Editing a nanobody against the biofilm protein TabA

The target is the bacterial biofilm protein TabA: MFLSDLTSWRARTPVLPQAVARALAALETRALDTLPPGRYPLDEEGMFLLIQELVTRPLADSRPEAHRDHADIQIVLAGRERFGMAAPDAALAPVDDLLATRDIAFYPTPTREWFVDLQPGQLAIFYPGDLHRPCVAVDAPAPVRKAVVKIHRRLLGL

The starting nanobody, numbered sequentially along its chain, is: QVQLVESGGGLVQPGGSLRLSCAASGIIFSDYAPGWYRQAPGKQRELVARSFSTDIGMYADSVKGRFTISRDNDKSTVYLQMNSLKPEDTAVYYCNINKIEGGIVSPDGSWGQGTQVTVSS

Predicted complex (target, then binder):
Amino acid sequence: MFLSDLTSWRARTPVLPQAVARALAALETRALDTLPPGRYPLDEEGMFLLIQELVTRPLADSRPEAHRDHADIQIVLAGRERFGMAAPDAALAPVDDLLATRDIAFYPTPTREWFVDLQPGQLAIFYPGDLHRPCVAVDAPAPVRKAVVKIHRRLLGL
Amino acid sequence: QVQLVESGGGLVQPGGSLRLSCAASGIIFSDYAPGWYRQAPGKQRELVARSFSTDIGMYADSVKGRFTISRDNDKSTVYLQMNSLKPEDTAVYYCNINKIEGGIVSPDGSWGQGTQVTVSS
């Protein structure tokens, strides 16, 4: 897991995986505010961009999740989003395992969950196996526009 | 097949008001999140507002406090009330409609043909 933003991430390049840095650099040539909700290719196999618009929900209505094959770069573009986060826990069994079909599994609430609130331009990176609970309302349910970059684990040497 | 009929564009003086309408047919309107985009000459298209429900809308920073999105599910119509118009609001305004499921707007929405708004003295 790693926290940054769109304006300062380059200072962190020496401690970022090269594929993450390439993905963030590729976003600088995209006018993210102009893209409708959708799935967009990036210039490299194993990477793609999702643009999402959604209404955040109470914590109890969001499920912790993890991916096996991709890392997520979660970037808030408009509004605010709370993320629950936890380290991988081999003892925590999924309540809904869709890894084979959708590269996602859902989990019960982790015992040592952290929270972060992202504002426009801020981002969080979740590597394969990292537990994250997205779409949580900071206060009341509210609209969010975000970008999600998916990076295949093979580009990360995993 | 979704059909979208836009109306309400025109020429207005700075400080004036316009109300855009977009009527949809062929869908259950309450399952959708209608919105408005605009494209000014020489610029890329940008989101103006999206209606997630009768109570929840999202706005571009440049229009907050001046524009209000609203909807009438019974008439399958979304509205954009534009107040305190400025010359920089001059653009073609496009109705856009996407399905919404579980609070998340689906990709691959439908678009109207656009209606011109011109703010000029």

All structures and binding effects here are computed estimates that only experiments could confirm.

The first candidate, Phe52Asp in CDR2, is predicted to weaken binding greatly. In the starting design, which serves as the baseline, the phenyl ring rests against the target's Glu53, Leu54, Val55 and Pro143. With aspartate, the complex cannot be modelled reliably. A small, negative side chain is probably a poor match for a largely nonpolar patch bordered by a glutamate.

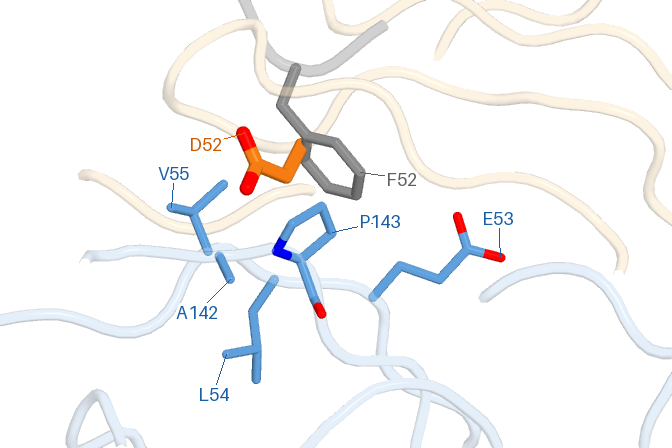
Phe52Asp laid onto the baseline pose near the target's Glu53, Leu54, Val55 and Pro143, with the old side chain gray, the new one orange and target residues blue. The close-ups each come from a single predicted structure, whose polar contacts are dashed; the text counts only contacts that most of the models share.

With Gly103Pro in CDR3, predicted binding is essentially unchanged. The glycine forms a backbone-to-backbone hydrogen bond with the target's Val55, and proline keeps that bond while reaching the target's Arg57 and Cys135. The binder's Ile104 and Pro107 also gain contacts, though its Gln44 loses one. Added contacts do not guarantee an advantage, and the baseline stays.

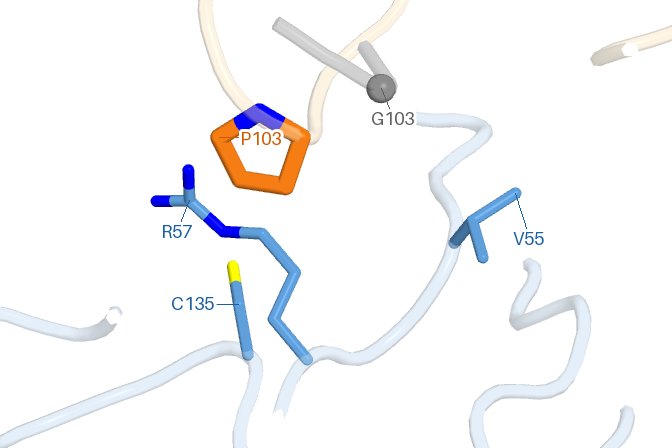
Gly103Pro with the target's Val55, Arg57 and Cys135.

Asn98Arg, also in CDR3, is predicted to strengthen binding. The asparagine has no lasting contact with TabA, whereas arginine lies against the target's Pro37 and hydrogen-bonds to its backbone. Its length and donor-rich tip probably let it reach a carbonyl that asparagine cannot. Meanwhile the binder's Val105 lets go of Pro37, and its Glu46 replaces Gln44 against the target's Thr34. This candidate becomes the baseline.

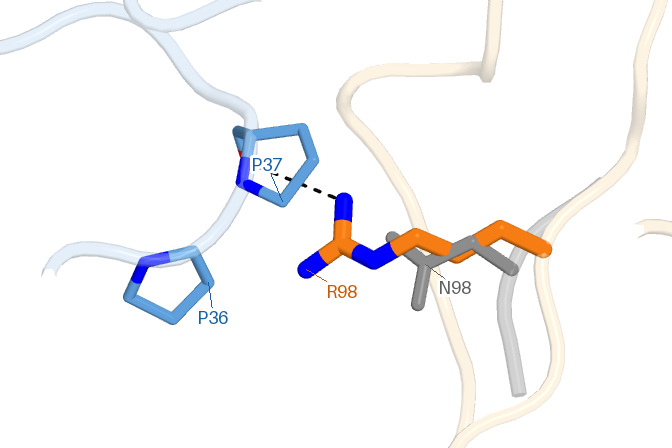
Asn98Arg with the target's Pro36 and Pro37.

Gly103Asp is a much poorer predicted binder. The aspartate forms a salt bridge with the target's Arg57, but the backbone hydrogen bond to the target's Val55 disappears. Since proline kept that bond at no cost, the inference is that main-chain pairing is worth more here than an ion pair, which must compete with water. Glycine stays.

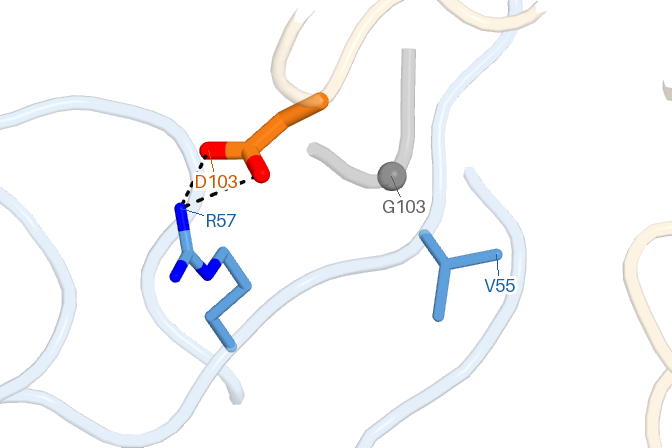
Gly103Asp with the target's Val55 and Arg57.

Phe52Thr sharply reduces predicted binding and is discarded. The ring's contacts with the target's Glu53, Leu54, Val55 and Pro143 give way to a model with no dependable binding position. Threonine is uncharged, so charge alone cannot account for both results at this site. The loss of a broad nonpolar surface is the likelier common cause.

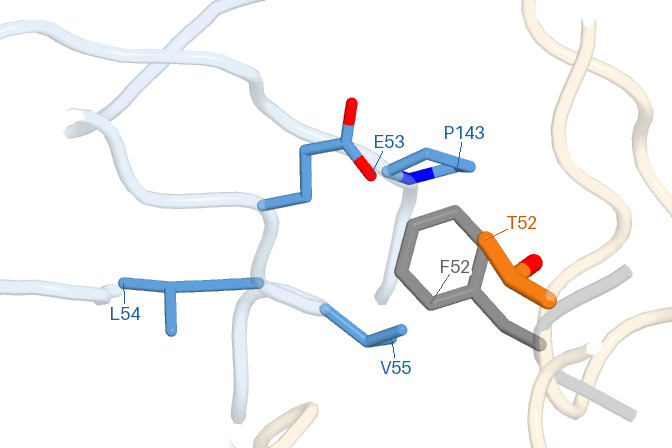
Phe52Thr with the target's Glu53, Leu54, Val55 and Pro143.

Arg98Ile is far inferior by the score. Isoleucine still touches the target's Pro37 and adds its Glu53, but has no side-chain donor to replace arginine's hydrogen bond. The binder's Gly103 and Val105 also lose their backbone bonds to the target's Val55 and Glu53, which suggests that CDR3 has shifted. New contacts from the binder's Tyr37 and Met58 do not compensate, so arginine is kept.

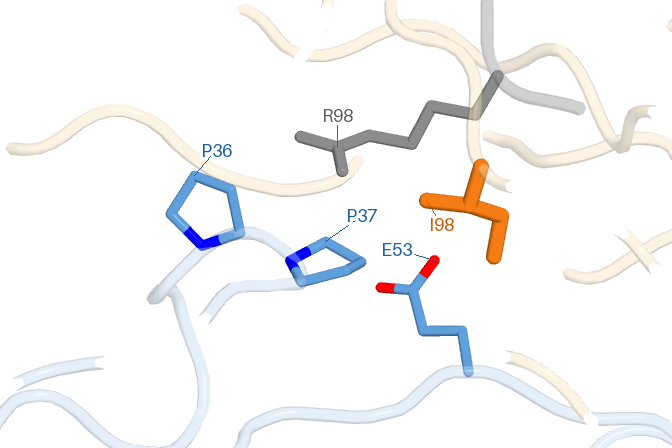
Arg98Ile with the target's Pro36, Pro37 and Glu53.

Ile104Leu, in CDR3, leaves predicted binding about where it was. In the baseline, isoleucine only grazes the target's Glu53 and Leu54, while leucine settles against its Gln52 and Leu54. The contact with the target's Thr34 passes from the binder's Glu46 back to Gln44. These similarly sized hydrophobic residues appear interchangeable here, and the edit is not adopted.

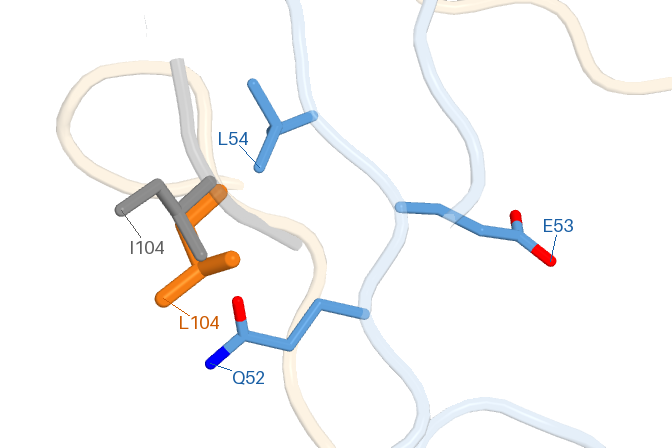
Ile104Leu with the target's Gln52, Glu53 and Leu54.

Gly57Thr, in CDR2, is predicted to boost binding. Both glycine and threonine make only glancing contact with the target's Pro143, so the contacts do not explain the gain. Threonine may restrict the backbone between the binder's Ile56 and Met58, which both lean on that proline, but this is conjecture. The baseline now carries Asn98Arg+Gly57Thr.

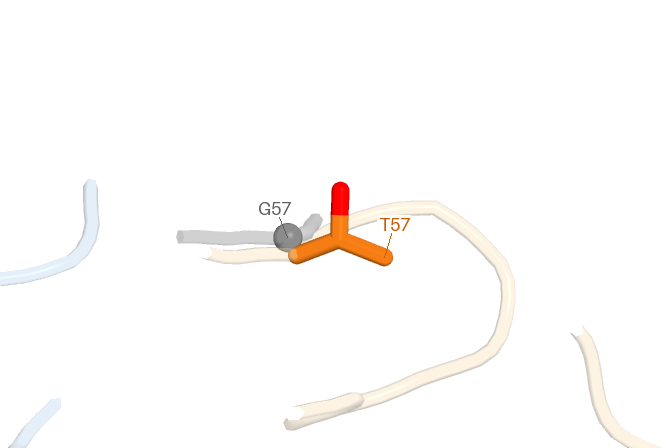
Gly57Thr, with no target residue close enough to be drawn.

For Thr54Val, also in CDR2, the prediction shows no real change. The edit swaps a hydroxyl for a methyl group while preserving the shape, and neither residue holds a contact with TabA. The site presumably lies too far from the target for that difference to matter. Threonine remains.

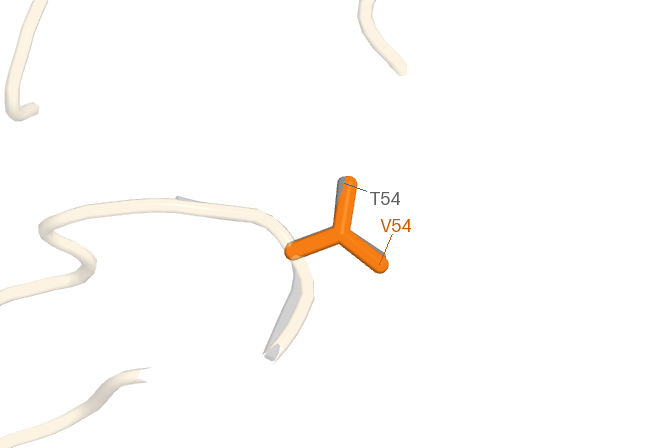
Thr54Val, with no target residue near enough to be shown.

Gly102Leu, in CDR3, is level with the baseline by the score. Glycine hydrogen-bonds through its backbone to the target's Arg57, and leucine does the same. Its side chain finds no partner, so the added hydrophobic bulk appears to be tolerated without being used. The edit is left out.

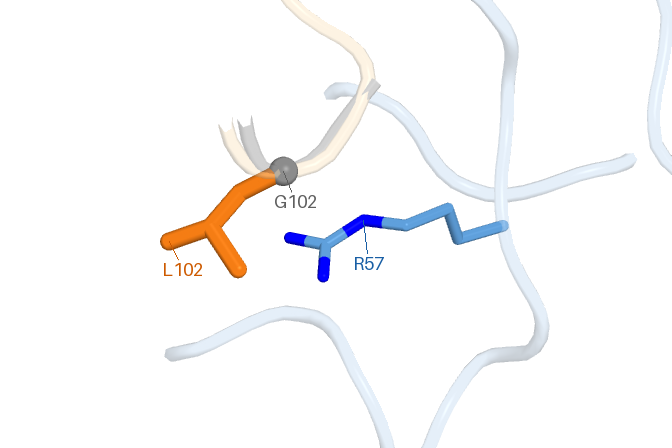
Gly102Leu with the target's Arg57.

Arg98Val is predicted to diminish binding severely. Arginine's hydrogen bond and packing at the target's Pro37 both vanish, and valine makes no persistent contact in their place. Like isoleucine, it branches close to the backbone and has no polar tip. Together with the original asparagine, these variants suggest that the position needs both reach and a hydrogen-bond donor. Arginine stays.

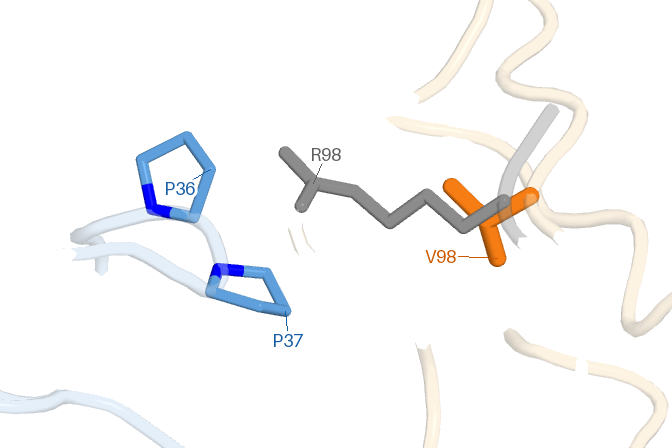
Arg98Val with the target's Pro36 and Pro37.

Predicted binding is practically unchanged by Gly102Phe. Glycine's backbone hydrogen bond to the target's Arg57 is gone, and phenylalanine merely brushes that residue. This bond therefore seems dispensable, and neither large side chain tried here finds a surface to cover. The baseline keeps its glycine.

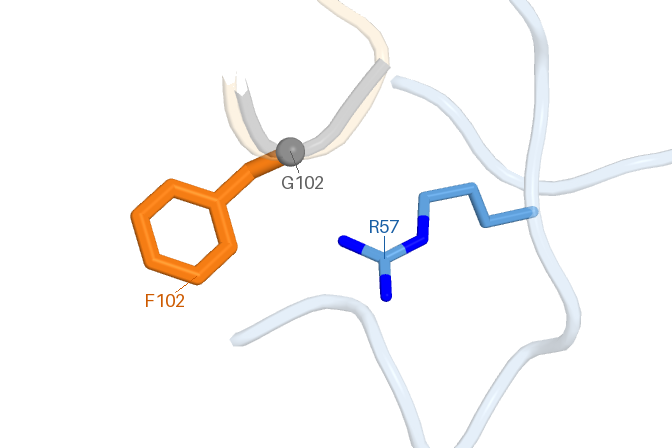
Gly102Phe with the target's Arg57.

Val105Trp, in CDR3, makes a far poorer predicted binder. Valine sits against the target's Glu53 and pairs with its backbone, whereas tryptophan contacts the target's Gly38 and Gln52 instead. The binder also loses the hydrogen bonds from Arg98 and Gly103 and the packing of Arg50 against the target's Glu53, while its framework residues Tyr37, Arg45 and Leu47 find new contacts. The indole is probably too large for this spot and pushes the nanobody into a different position. Valine is retained.

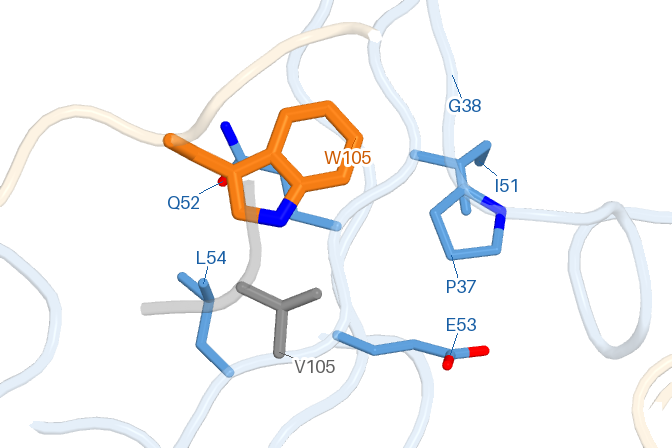
Val105Trp, with the old binder laid onto the new pose, near the target's Pro37, Gly38, Gln52 and Glu53.

Pro107Gly, further along CDR3, is predicted to weaken binding substantially. Proline lightly touches the target's Pro37 and Gly38, and glycine loses even that. The binder's Met58 also trades the target's Glu53 for Val144. Such small changes hardly explain so large a drop, though glycine may leave the loop too flexible or a space unfilled. The edit is dropped.

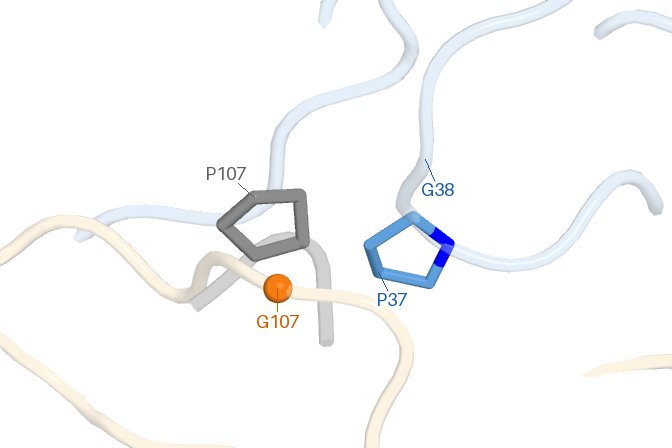
Pro107Gly with the target's Pro37 and Gly38.

With Pro107Phe, predicted binding is improved. Where proline only skims the target's Pro37 and Gly38, the phenyl ring lies against both and extends to its Leu50 and Gln52. The binder's Gln44 again replaces Glu46 at the target's Thr34. A flat ring probably suits the surface left open by a target glycine beside nonpolar neighbours, and proline's rigidity is evidently not required. The edit joins Asn98Arg+Gly57Thr in the baseline.

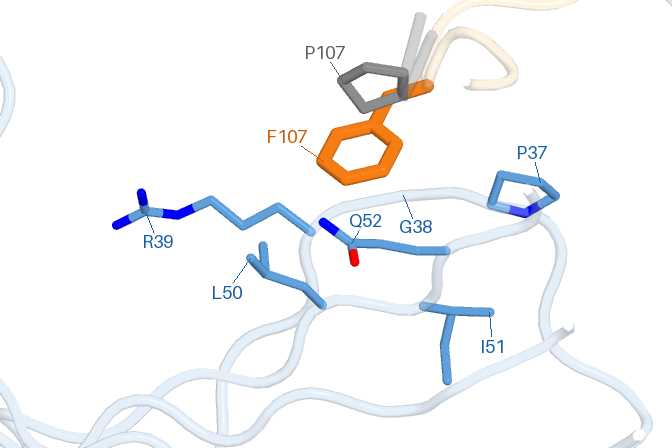
Pro107Phe with the target's Pro37, Gly38, Leu50 and Gln52.

Phe52Lys is greatly inferior by the score. A positive charge might seem a good partner for the target's Glu53, but the model finds no trustworthy arrangement of the complex. A thin, flexible chain with a charged end presumably cannot cover the target's Leu54, Val55 and Pro143 as the ring does. Phenylalanine stays.

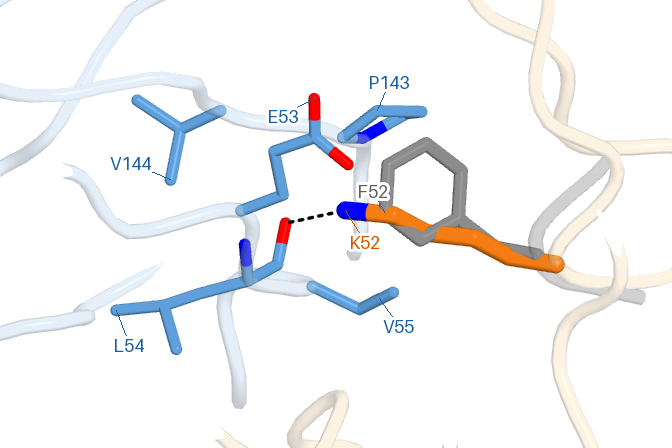
Phe52Lys with the target's Glu53, Leu54, Val55 and Pro143.

Phe52Ile is predicted to diminish binding markedly and is set aside. Isoleucine keeps the contacts with the target's Val55 and Pro143 but loses Glu53 and Leu54, and the binder's Gln44 slips off the target's Thr34. Unlike aspartate, threonine and lysine, it still yields a defined complex. Hydrophobic character thus seems to hold the position, while the ring's breadth is needed to span the whole patch.

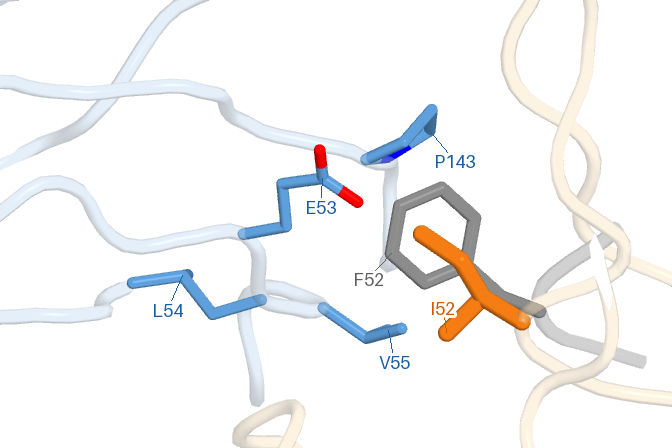
Phe52Ile with the target's Glu53, Leu54, Val55 and Pro143.

Gly103Ser neither improves nor reduces predicted binding appreciably. Serine preserves glycine's backbone pairing with the target's Val55, touches that residue and adds a side-chain hydrogen bond to its backbone. The new bond may simply replace one made with water. As with proline, keeping the main-chain pairing goes with a neutral result, and the baseline is unchanged.

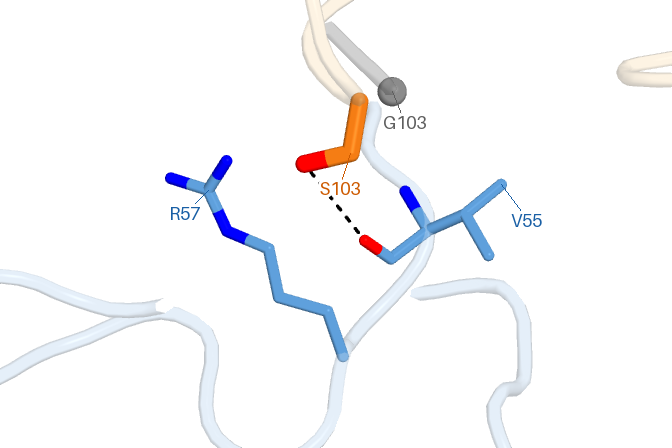
Gly103Ser with the target's Val55 and Arg57.

The best design overall is Gly57Thr+Asn98Arg+Pro107Phe, a far better predicted binder than the starting nanobody, with a confidently modelled interface.

Its sequence is: QVQLVESGGGLVQPGGSLRLSCAASGIIFSDYAPGWYRQAPGKQRELVARSFSTDITMYADSVKGRFTISRDNDKSTVYLQMNSLKPEDTAVYYCNIRKIEGGIVSFDGSWGQGTQVTVSS

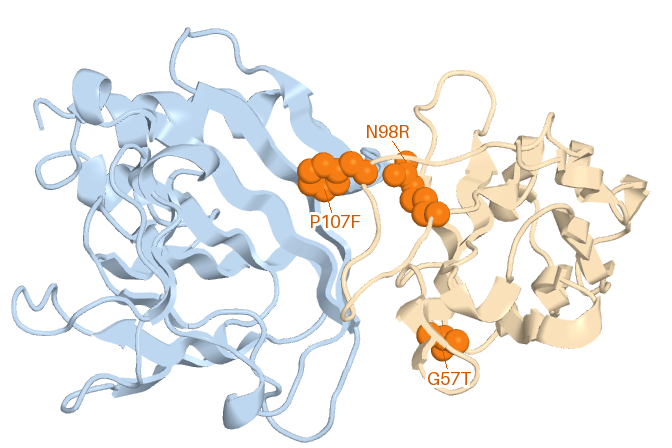
The final complex, with the target pale blue, the binder pale orange and the side chains that differ from the start as orange spheres.

Against TabA, the predictions favor a binder that pairs with the backbone of the target strand containing Glu53 and Val55 and covers the nonpolar patches nearby. The binder's Gly103 and Val105 provide the pairing. Position 103 accepts glycine, proline or serine, while position 105 does much better with compact valine than with tryptophan.

Binder position 52 favors a broad aromatic ring over the target's Leu54, Val55 and Pro143, and position 107 favors another over its Pro37, Gly38, Leu50 and Gln52. Position 98 favors a long hydrogen-bond donor, arginine, that reaches the backbone of the target's Pro37. Threonine is preferred to glycine at binder position 57, for reasons that remain unclear.

Other modelled contacts were never edited, so their importance is untested. The binder's Arg50 forms a salt bridge with the target's Glu53, its Ile56 and Met58 flank the target's Pro143, and its framework residues Tyr37, Trp111 and Gln44 meet the target's Pro36 and Thr34. Binder positions 54, 102 and 104 tolerate the edits tried without benefiting from them.

The predictions argue against charged or smaller side chains at binder position 52, branched hydrophobic ones at 98, great bulk at 105 and glycine at 107. They also discourage giving up the backbone pairing at 103, even in exchange for a salt bridge.